Researcher: The target is a bacterial bAvd-like domain-containing protein, possibly just one domain of it. Its site is a helical surface mixing aromatic, aliphatic and charged side chains.

The target sequence is: MKESPLFAKSYDFIRWLIPQTVKFPRNQRFVVTERLQTTAMDFMECLYQATDKTQQTNALKQADIKLKQLRFYLRLSHDLTLLDTRRFEHASLLLEEVGRLLGGWCKSTV

The starting antibody Fv is: VH: EVQLVESGGGLVQPGGSLRLSCAASGFTISKYEMHWVRQAPGKGLEWVGWIHPRWGVTNYADSVKGRFTISADTSKNTAYLQMNSLRAEDTAVYYCARVDLKLTSSPNLVFIITYWGQGTLVTVSS VL: DIQMTQSPSSLSASVGDRVTITCRASQDISILLAWYQQKPGKAPKLLIYSADDLQSGVPSRFSGSGSGTDFTLTISSLQPEDFATYYCQQALDTTVTFGQGTKVEIK

Predicted complex (target, then binder):
């Protein structure tokens, strides 16, 4: 099976996210930007590790944790007015699709 | 050493098709965004689109969307640009390029076109 | 789309001159701007990324500055090999936009 829709949608999210976080005001950039970028990269690494069947179950659990952290930091970014409502809604829709696809993968391996 | 070599350019009639190749060496294309950028004679640079071969993601400029398709064959370490329904305004030198995710000095991660091929000329003329 | 406007479109200068090229974005792109050099018949070459970070192997006479919408490329002492066309490029969007170019010619 290809890493098809989940990997593609996850990359789409990350590819959009990283430049957006560079735009955050300097006074909050080191904390919030670093957390968002790091968590997004960790999520993608978890998905990559899940292609190895010997690591798959644990990697998928870690991916789910990273996805929840991403949702938290996105909401925090919006609450702190670092991300406007339009961009927050866009990010939320992308992550909803990622979450559905990840959930499907998790169910198929249990 | 990173090298990108484009090929497949030539003369084609309006409405025709042509496939360009970008053979990469010194790195594995599956790990990178691979871009196509064109330059009409005497004009500036115009982005065409990109592919990330590992994740299967593509993006296209509005001017080529629906007519051009970017693909990759990771076993040959080669990216392709399939151009259909060609028009006179598609006449250009076509470059392939690699985008890197770089860490900046005020630490941020940014996507930057870092390496370019030497280009291949496509001429669309009756 | 984010439009990038360079100024001037061309300039004439002598070896040793300080040369300044500007680039203006149609909207705030923070530091997400790159500069490229292109000599006739050659591929573009990355000079500067993220507005002011010098690419490896690029001479220190090149420098960049700016943030938001207004950006500057400076060549502190023009050399014979610096006669070329220079392009700015925004790196904010997942689509890519270049400025129209600035040609630097020998006086």
């Amino acid at each position: 099976m290809k890493e098809s829709p989940l990997f593609a949608k996850s990359y789409d999210f990350i590819r959009w996210l990283i430049p957006q976080t560079v735009k955050f005001p300097r006074n909050q950039r080191f904390v919030v930007t670093e957390r968002l970028q790091t968590t997004a990269m960790d999520f993608m690494e978890c998905l990559y590790q899940a292609t190895d069947k010997t690591q798959q179950t644990n990697a998928l659990k870690q991916a789910d944790i990273k996805l929840k952290q991403l949702r938290f930091y996105l909401r925090l970014s919006h609450d702190l007015t670092l991300l406007d409502t339009r961009r927050f809604e866009h990010a939320s829709l992308l992550l909803e699709e990622v979450g559905r696809l990840l959930g499907g993968w998790c169910k198929s391996t249990v | 050493e990173v090298q990108l070599v484009e090929s497949g350019g030539g003369l084609v009639q309006p409405g025709g098709s042509l496939r360009l190749s970008c053979a990469a060496s010194g790195f594995t294309i599956s790990k990178y965004e691979m871009h196509w950028v064109r330059q009409a004679p005497g004009k500036g640079l115009e982005w065409v689109g990109w592919i990330h071969p590992r994740w299967g993601v593509t993006n296209y400029a509005d001017s080529v969307k629906g007519r051009f398709t970017i693909s990759a064959d990771t076993s040959k370490n080669t990216a392709y640009l399939q151009m259909n329904s060609l028009r006179a305004e598609d006449t250009a030198v076509y470059y392939c390029a690699r985008v890197d995710l770089k860490l900046t000095s005020s630490p941020n991660l940014v996507f930057i076109i870092t390496y370019w091929g030497q280009g291949t000329l496509v001429t669309v003329s009756s | 789309d984010i439009q990038m406007t360079q100024s001037p479109s061309s300039l004439s200068a002598s070896v040793g001159d300080r040369v300044t090229i500007t680039c203006r974005a149609s909207q705030d792109i923070s530091i997400l701007l790159a500069w490229y050099q292109q000599k006739p018949g050659k591929a573009p070459k990355l000079l500067i990324y993220s507005a002011d970070d010098l690419q490896s192997g690029v001479p220190s006479r090149f420098s960049g500055s700016g943030s938001g919408t207004d950006f500057t490329l400076t060549i502190s002492s023009l050399q014979p090999e610096d006669f070329a066309t220079y392009y700015c490029q925004q790196a904010l969007d997942t689509t890519v936009t270049f400025g129209q170019g600035t040609k630097v010619e020998i006086k």

Modeller: All structures and binding effects here are predicted, not measured. Numbering runs sequentially along each chain, and each mutant is built on the running best and compared with it.

Researcher: What about VL Asp28Asn + Leu32Ile? The backbone of Asp28 hydrogen-bonds to target Lys23, and Leu32 rests against target Pro19 and Val22.

Modeller: Predicted affinity is much lower, so the starting design stays. The mutant has no reliable binding pose, and the loss cannot be assigned to either mutation alone.

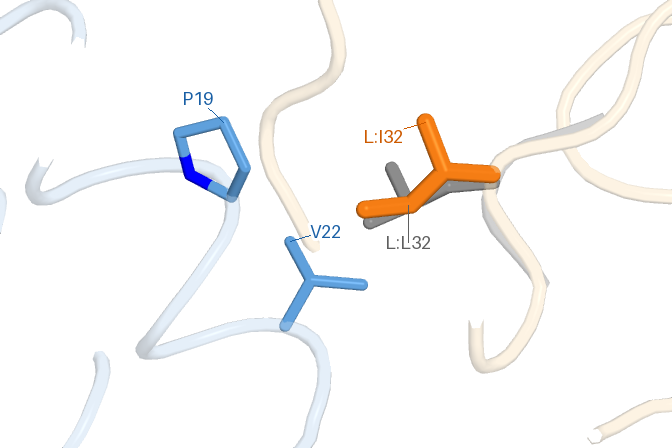
VL Leu32Ile near target Pro19 and Val22, with the old side chain gray, the new one orange and target residues blue. In every panel, a dashed line is a polar contact in that particular model; the description keeps to bonds found in a majority of the models.

Researcher: And VH Glu33Ser? The glutamate lies against target Tyr11 and Arg15, hydrogen-bonding to the first and forming a salt bridge with the second.

Modeller: This gives far lower predicted affinity and is dropped. The pose is uncertain, but a short, neutral serine presumably cannot replace the carboxylate's interactions.

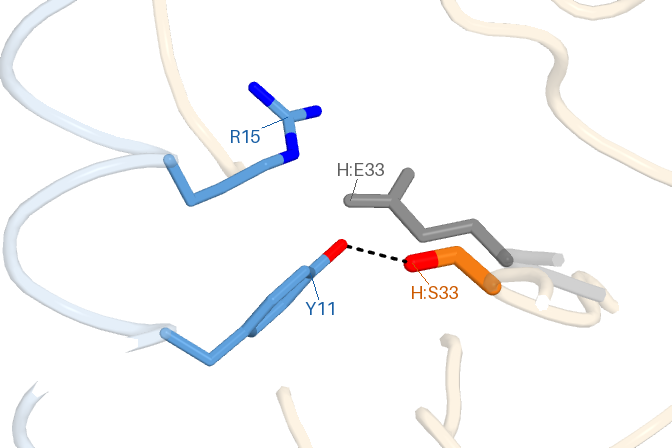
VH Glu33Ser beside target Tyr11 and Arg15.

Researcher: VH Phe111 touches target Arg15, Ile18 and Pro19. What does Phe111Gly do?

Modeller: It lowers predicted affinity, so phenylalanine stays. No dependable pose emerges. Removing the ring probably leaves a gap, and glycine may also loosen the loop.

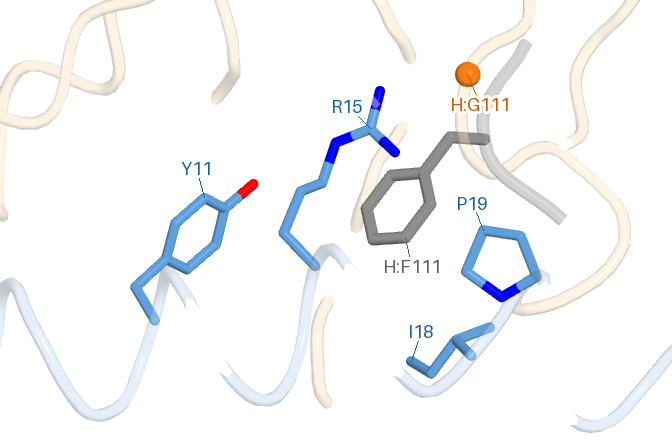
VH Phe111Gly, laid onto the earlier design's pose, with target Tyr11, Arg15, Ile18 and Pro19.

Researcher: How does VH Asn108Val fare? The asparagine contacts target Val22.

Modeller: Predicted affinity is much higher, and this becomes the running best. Valine keeps that contact and adds target Arg29 and Thr33. A compact nonpolar group likely suits the carbon-rich parts of these side chains, without the cost of stripping water from an amide.

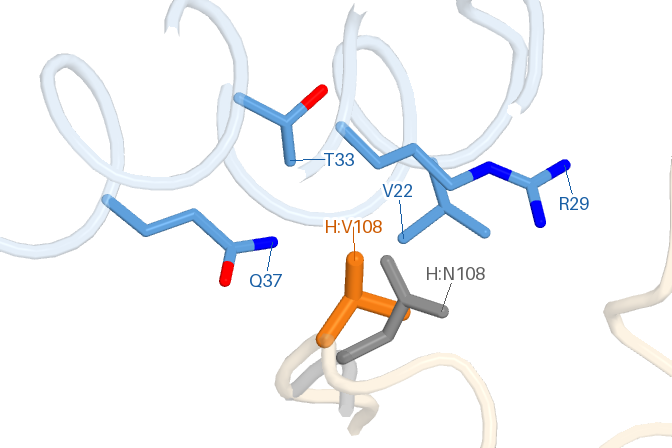
VH Asn108Val among target Val22, Arg29, Thr33 and Gln37.

Researcher: With valine against target Val22, Arg29 and Thr33, what happens with VH Val108His?

Modeller: The mutant has lower predicted affinity and is set aside. Histidine touches target Arg29 and Thr33 and hydrogen-bonds to the Arg29 backbone, but loses Val22. The new bond apparently does not repay the lost nonpolar fit.

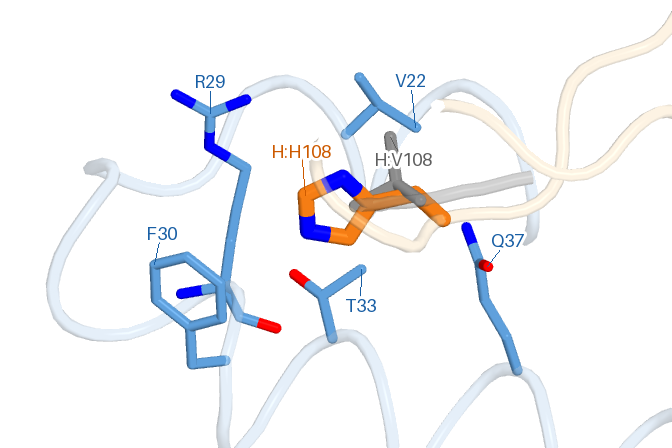
VH Val108His with target Val22, Arg29, Phe30, Thr33 and Gln37.

Researcher: And VH Val108Gln, replacing the same valine with the same contacts?

Modeller: Predicted affinity is lower, so valine remains. Glutamine reaches target Val22 and Arg29 but not Thr33. Asparagine, histidine and glutamine each miss part of the patch valine covers, suggesting a preference for a small hydrophobic side chain.

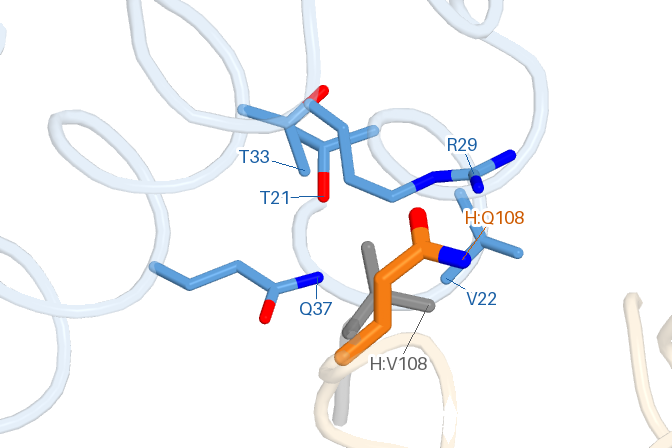
VH Val108Gln with target Thr21, Val22, Arg29, Thr33 and Gln37.

Researcher: VH Trp55 nestles against target Phe7, Tyr11, Met44 and Tyr48. What about Trp55Asp?

Modeller: Tryptophan stays, because predicted affinity is lower with aspartate. It still touches target Phe7 and Tyr11 and gains a hydrogen bond to Tyr48, but loses Met44. A small charged group is probably a poor substitute for a broad ring in this aromatic cluster.

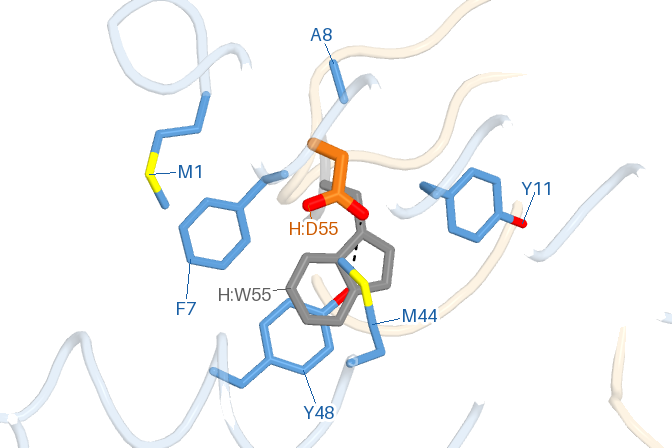
VH Trp55Asp with target Met1, Phe7, Ala8, Tyr11, Met44 and Tyr48.

Researcher: In the running best, the backbone of VH Leu109 hydrogen-bonds to target Gln37. What does Leu109Trp do?

Modeller: It gives higher predicted affinity and is carried forward. The backbone bond persists, and tryptophan also lies against target Gln37 and Met41. The larger ring likely covers surface that leucine leaves exposed.

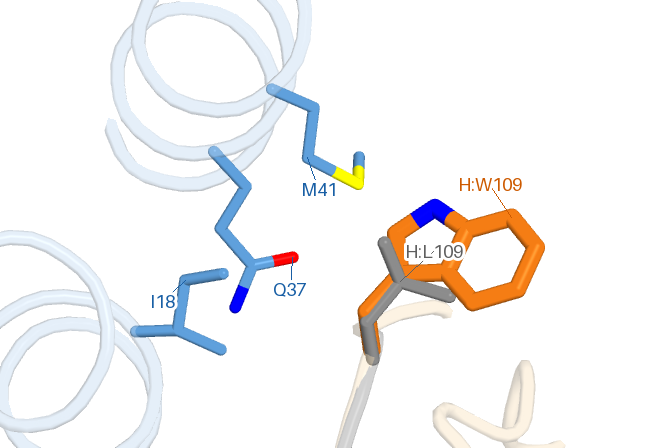
VH Leu109Trp near target Ile18, Gln37 and Met41.

Researcher: What about VH Arg54Met + VL Ala91Thr? The arginine leans on target Tyr48, while the alanine only grazes target Pro19.

Modeller: Together they yield higher predicted affinity, and both join the running best. Methionine still meets target Tyr48, and threonine remains at the fringe of Pro19. These similar contacts do not explain the gain, and neither mutation can be credited separately.

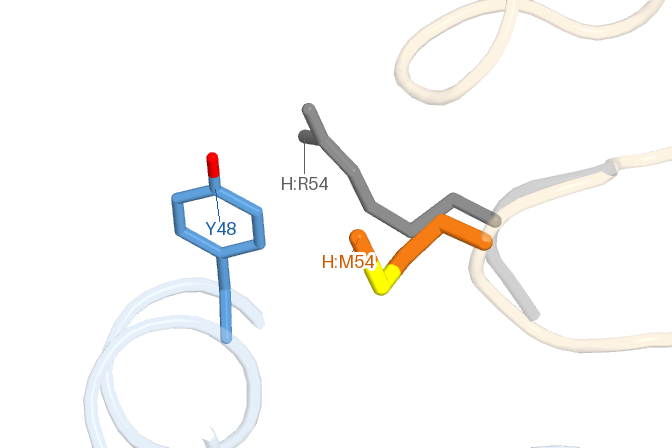
VH Arg54Met beside target Tyr48.

Researcher: How does VH Phe111Glu fare, replacing the ring against target Arg15, Ile18 and Pro19?

Modeller: Predicted affinity is far lower, and the mutant is dropped. Glutamate touches target Arg15 and Ile18 and forms a salt bridge with Arg15, but loses Pro19. VH Leu101 also loses target Ile18, and VH Trp109 no longer rests against target Gln37. Together with the glycine result, this suggests the ring both fills space and supports its loop.

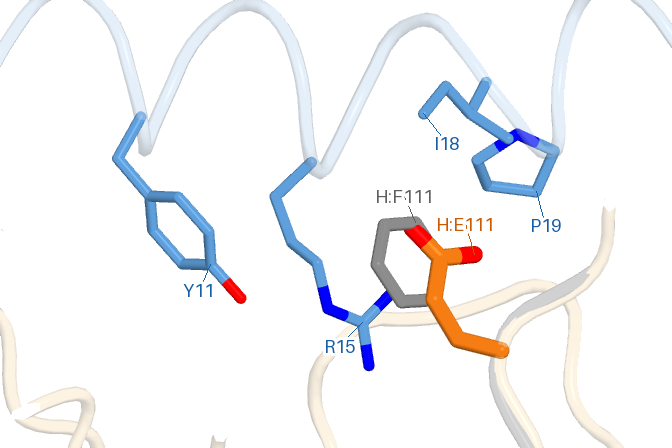
VH Phe111Glu with target Tyr11, Arg15, Ile18 and Pro19.

Researcher: And VL Leu32Glu, where leucine covers target Pro19 and Val22?

Modeller: Much lower predicted affinity leaves the running best unchanged. Glutamate keeps only target Val22. Elsewhere, VH Val108 loses target Thr33, VH Phe111 loses target Pro19, and VL Asp28 loses its bond to target Lys23. A charge on this nonpolar patch probably unsettles the surrounding interface.

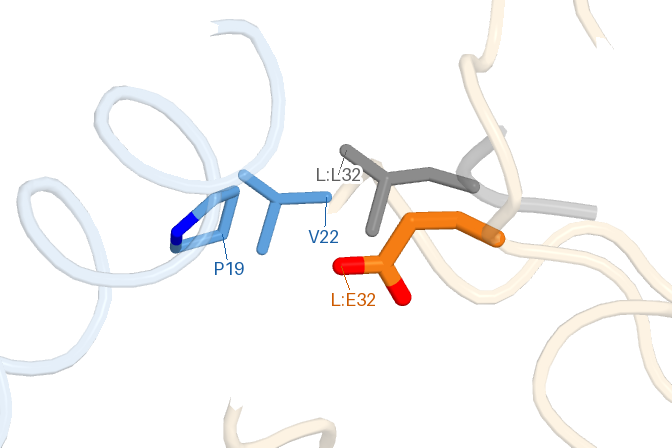
VL Leu32Glu beside target Pro19 and Val22.

Researcher: VH Leu101 contacts target Ile18 and Met41, and VH Ser106 just brushes target Arg29. What about Leu101Thr + Ser106Ala?

Modeller: The pair has lower predicted affinity and is not kept. Threonine loses target Ile18 and hardly reaches Met41, while alanine stays marginal at Arg29. Lost hydrophobic contact is a plausible cause, though the mutations' effects cannot be separated.

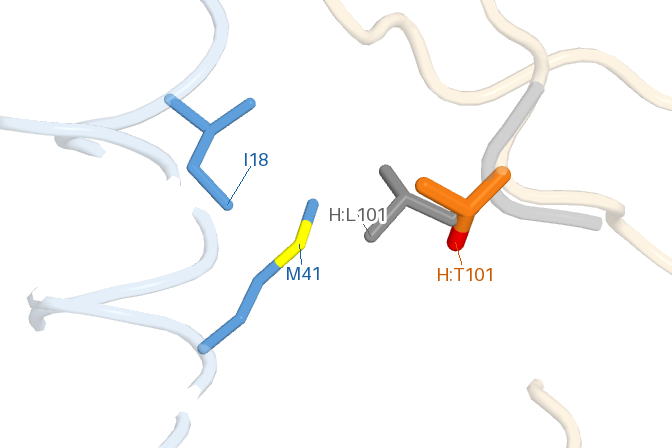
VH Leu101Thr near target Ile18 and Met41.

Researcher: What does VH Lys31Arg do? The lysine has no consistent contact with the target.

Modeller: Predicted affinity is about the same, so lysine stays. Arginine forms a salt bridge with target Glu45 and touches Tyr48. The cost of ordering a flexible side chain and displacing water may cancel that benefit.

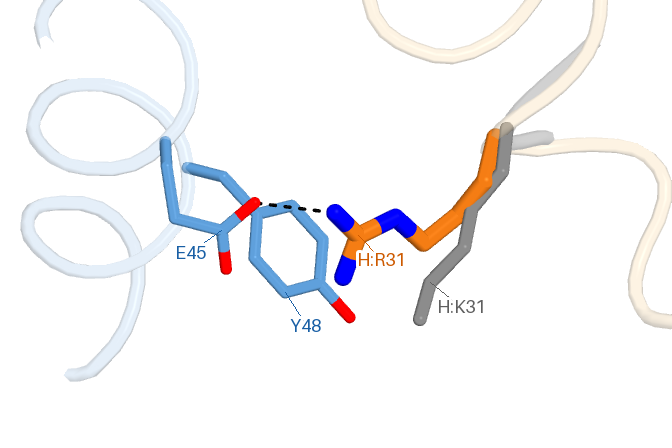
VH Lys31Arg with target Glu45 and Tyr48.

Researcher: What about VL Leu32Ile on its own, again replacing the leucine against target Pro19 and Val22?

Modeller: Leucine is retained, as predicted affinity is lower. Isoleucine touches the same residues, and VH Glu33 even gains contact with target Tyr11, so contacts do not explain the drop. Branching nearer the backbone may fit less well. This mutation could account for some of the loss with VL Asp28Asn + Leu32Ile, although the background differs.

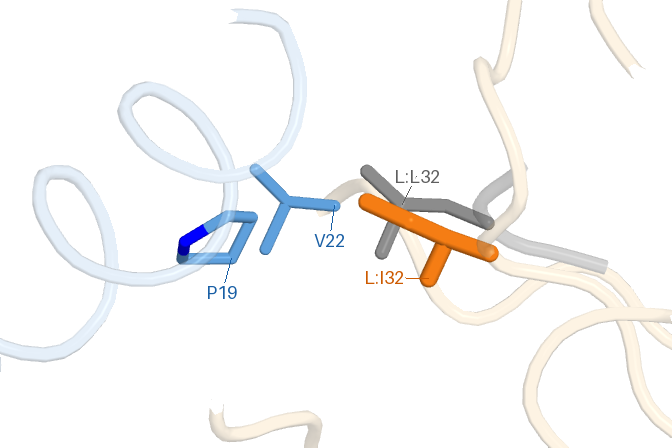
VL Leu32Ile beside target Pro19 and Val22.

Researcher: VH Glu33 hydrogen-bonds to target Tyr11 and sits against target Arg15 in a salt bridge. How does Glu33Leu fare?

Modeller: Predicted affinity is much lower, so glutamate stays. Leucine touches both residues but makes neither polar interaction, and VL Asp28 loses its bond to target Lys23. Since both serine and leucine fall well short, the carboxylate itself seems to matter.

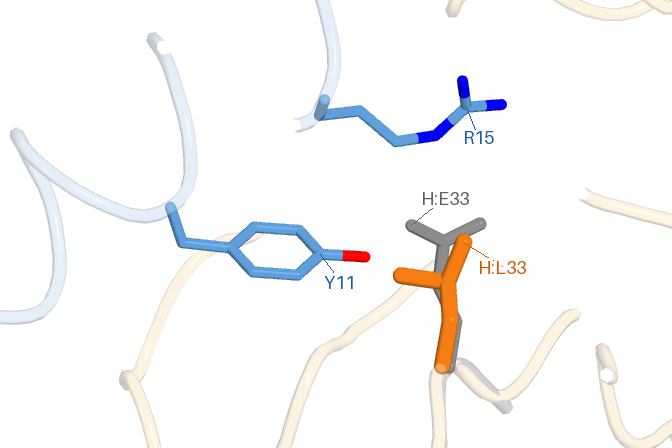
VH Glu33Leu beside target Tyr11 and Arg15.

Researcher: And VL Thr94Glu? The threonine touches target Arg15.

Modeller: It leaves predicted affinity essentially unchanged and is not adopted. Glutamate touches target Arg15 without forming a salt bridge. That arginine already pairs with VH Glu33, so another nearby acid may add little.

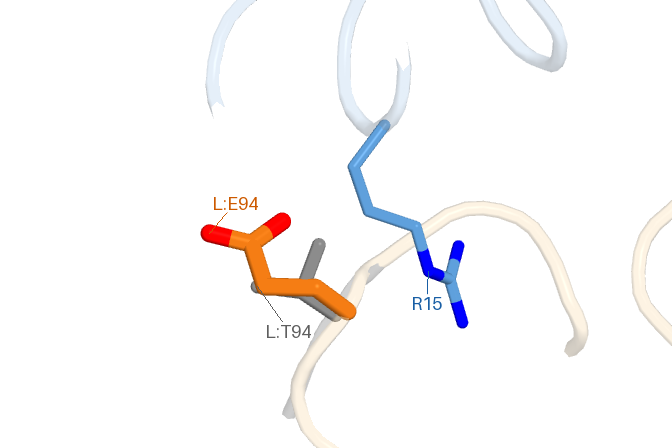
VL Thr94Glu beside target Arg15.

Researcher: Which design is best overall?

Modeller: The one carrying VH Arg54Met + Asn108Val + Leu109Trp and VL Ala91Thr. Its predicted affinity is much higher than the starting design's, and its interface is modelled with confidence.

Its sequence is: VH: EVQLVESGGGLVQPGGSLRLSCAASGFTISKYEMHWVRQAPGKGLEWVGWIHPMWGVTNYADSVKGRFTISADTSKNTAYLQMNSLRAEDTAVYYCARVDLKLTSSPVWVFIITYWGQGTLVTVSS VL: DIQMTQSPSSLSASVGDRVTITCRASQDISILLAWYQQKPGKAPKLLIYSADDLQSGVPSRFSGSGSGTDFTLTISSLQPEDFATYYCQQTLDTTVTFGQGTKVEIK

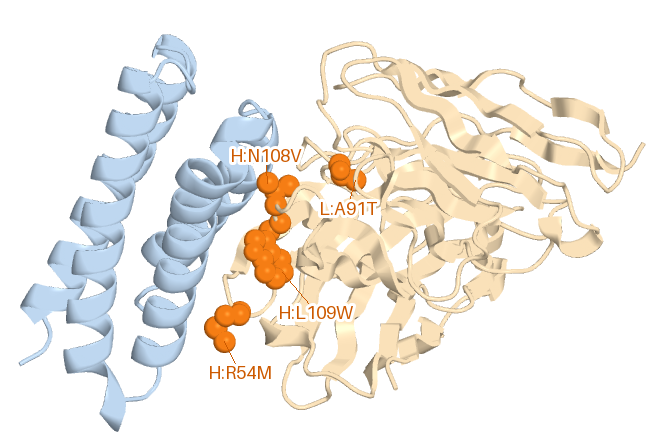
The whole final complex, with the target pale blue, the binder pale orange and side chains that differ from the start as orange spheres.

Researcher: What does this target want from a binder?

Modeller: The predictions favor a largely hydrophobic interface with a well-placed acid, VH Glu33, engaging target Tyr11 and Arg15. They favor large aromatics at VH Trp55, against the target's Phe7, Tyr11, Met44 and Tyr48 cluster; at VH Phe111, over target Arg15, Ile18 and Pro19; and at VH Trp109, along target Gln37 and Met41.

Aliphatic shape matters too, with compact VH Val108 preferred against target Val22, Arg29 and Thr33, and VL Leu32 preferred even to isoleucine over target Pro19 and Val22. Evidence for VH Leu101, VH Met54 and VL Thr91 is less direct, coming only from paired mutations.

The predictions argue against removing the VH Glu33 carboxylate, shrinking the aromatics at VH positions 55 and 111, or putting polar or charged groups on the hydrophobic patches. A new hydrogen bond or salt bridge is not enough by itself, and wherever one replaces nonpolar contact in these mutants, predicted affinity is lower.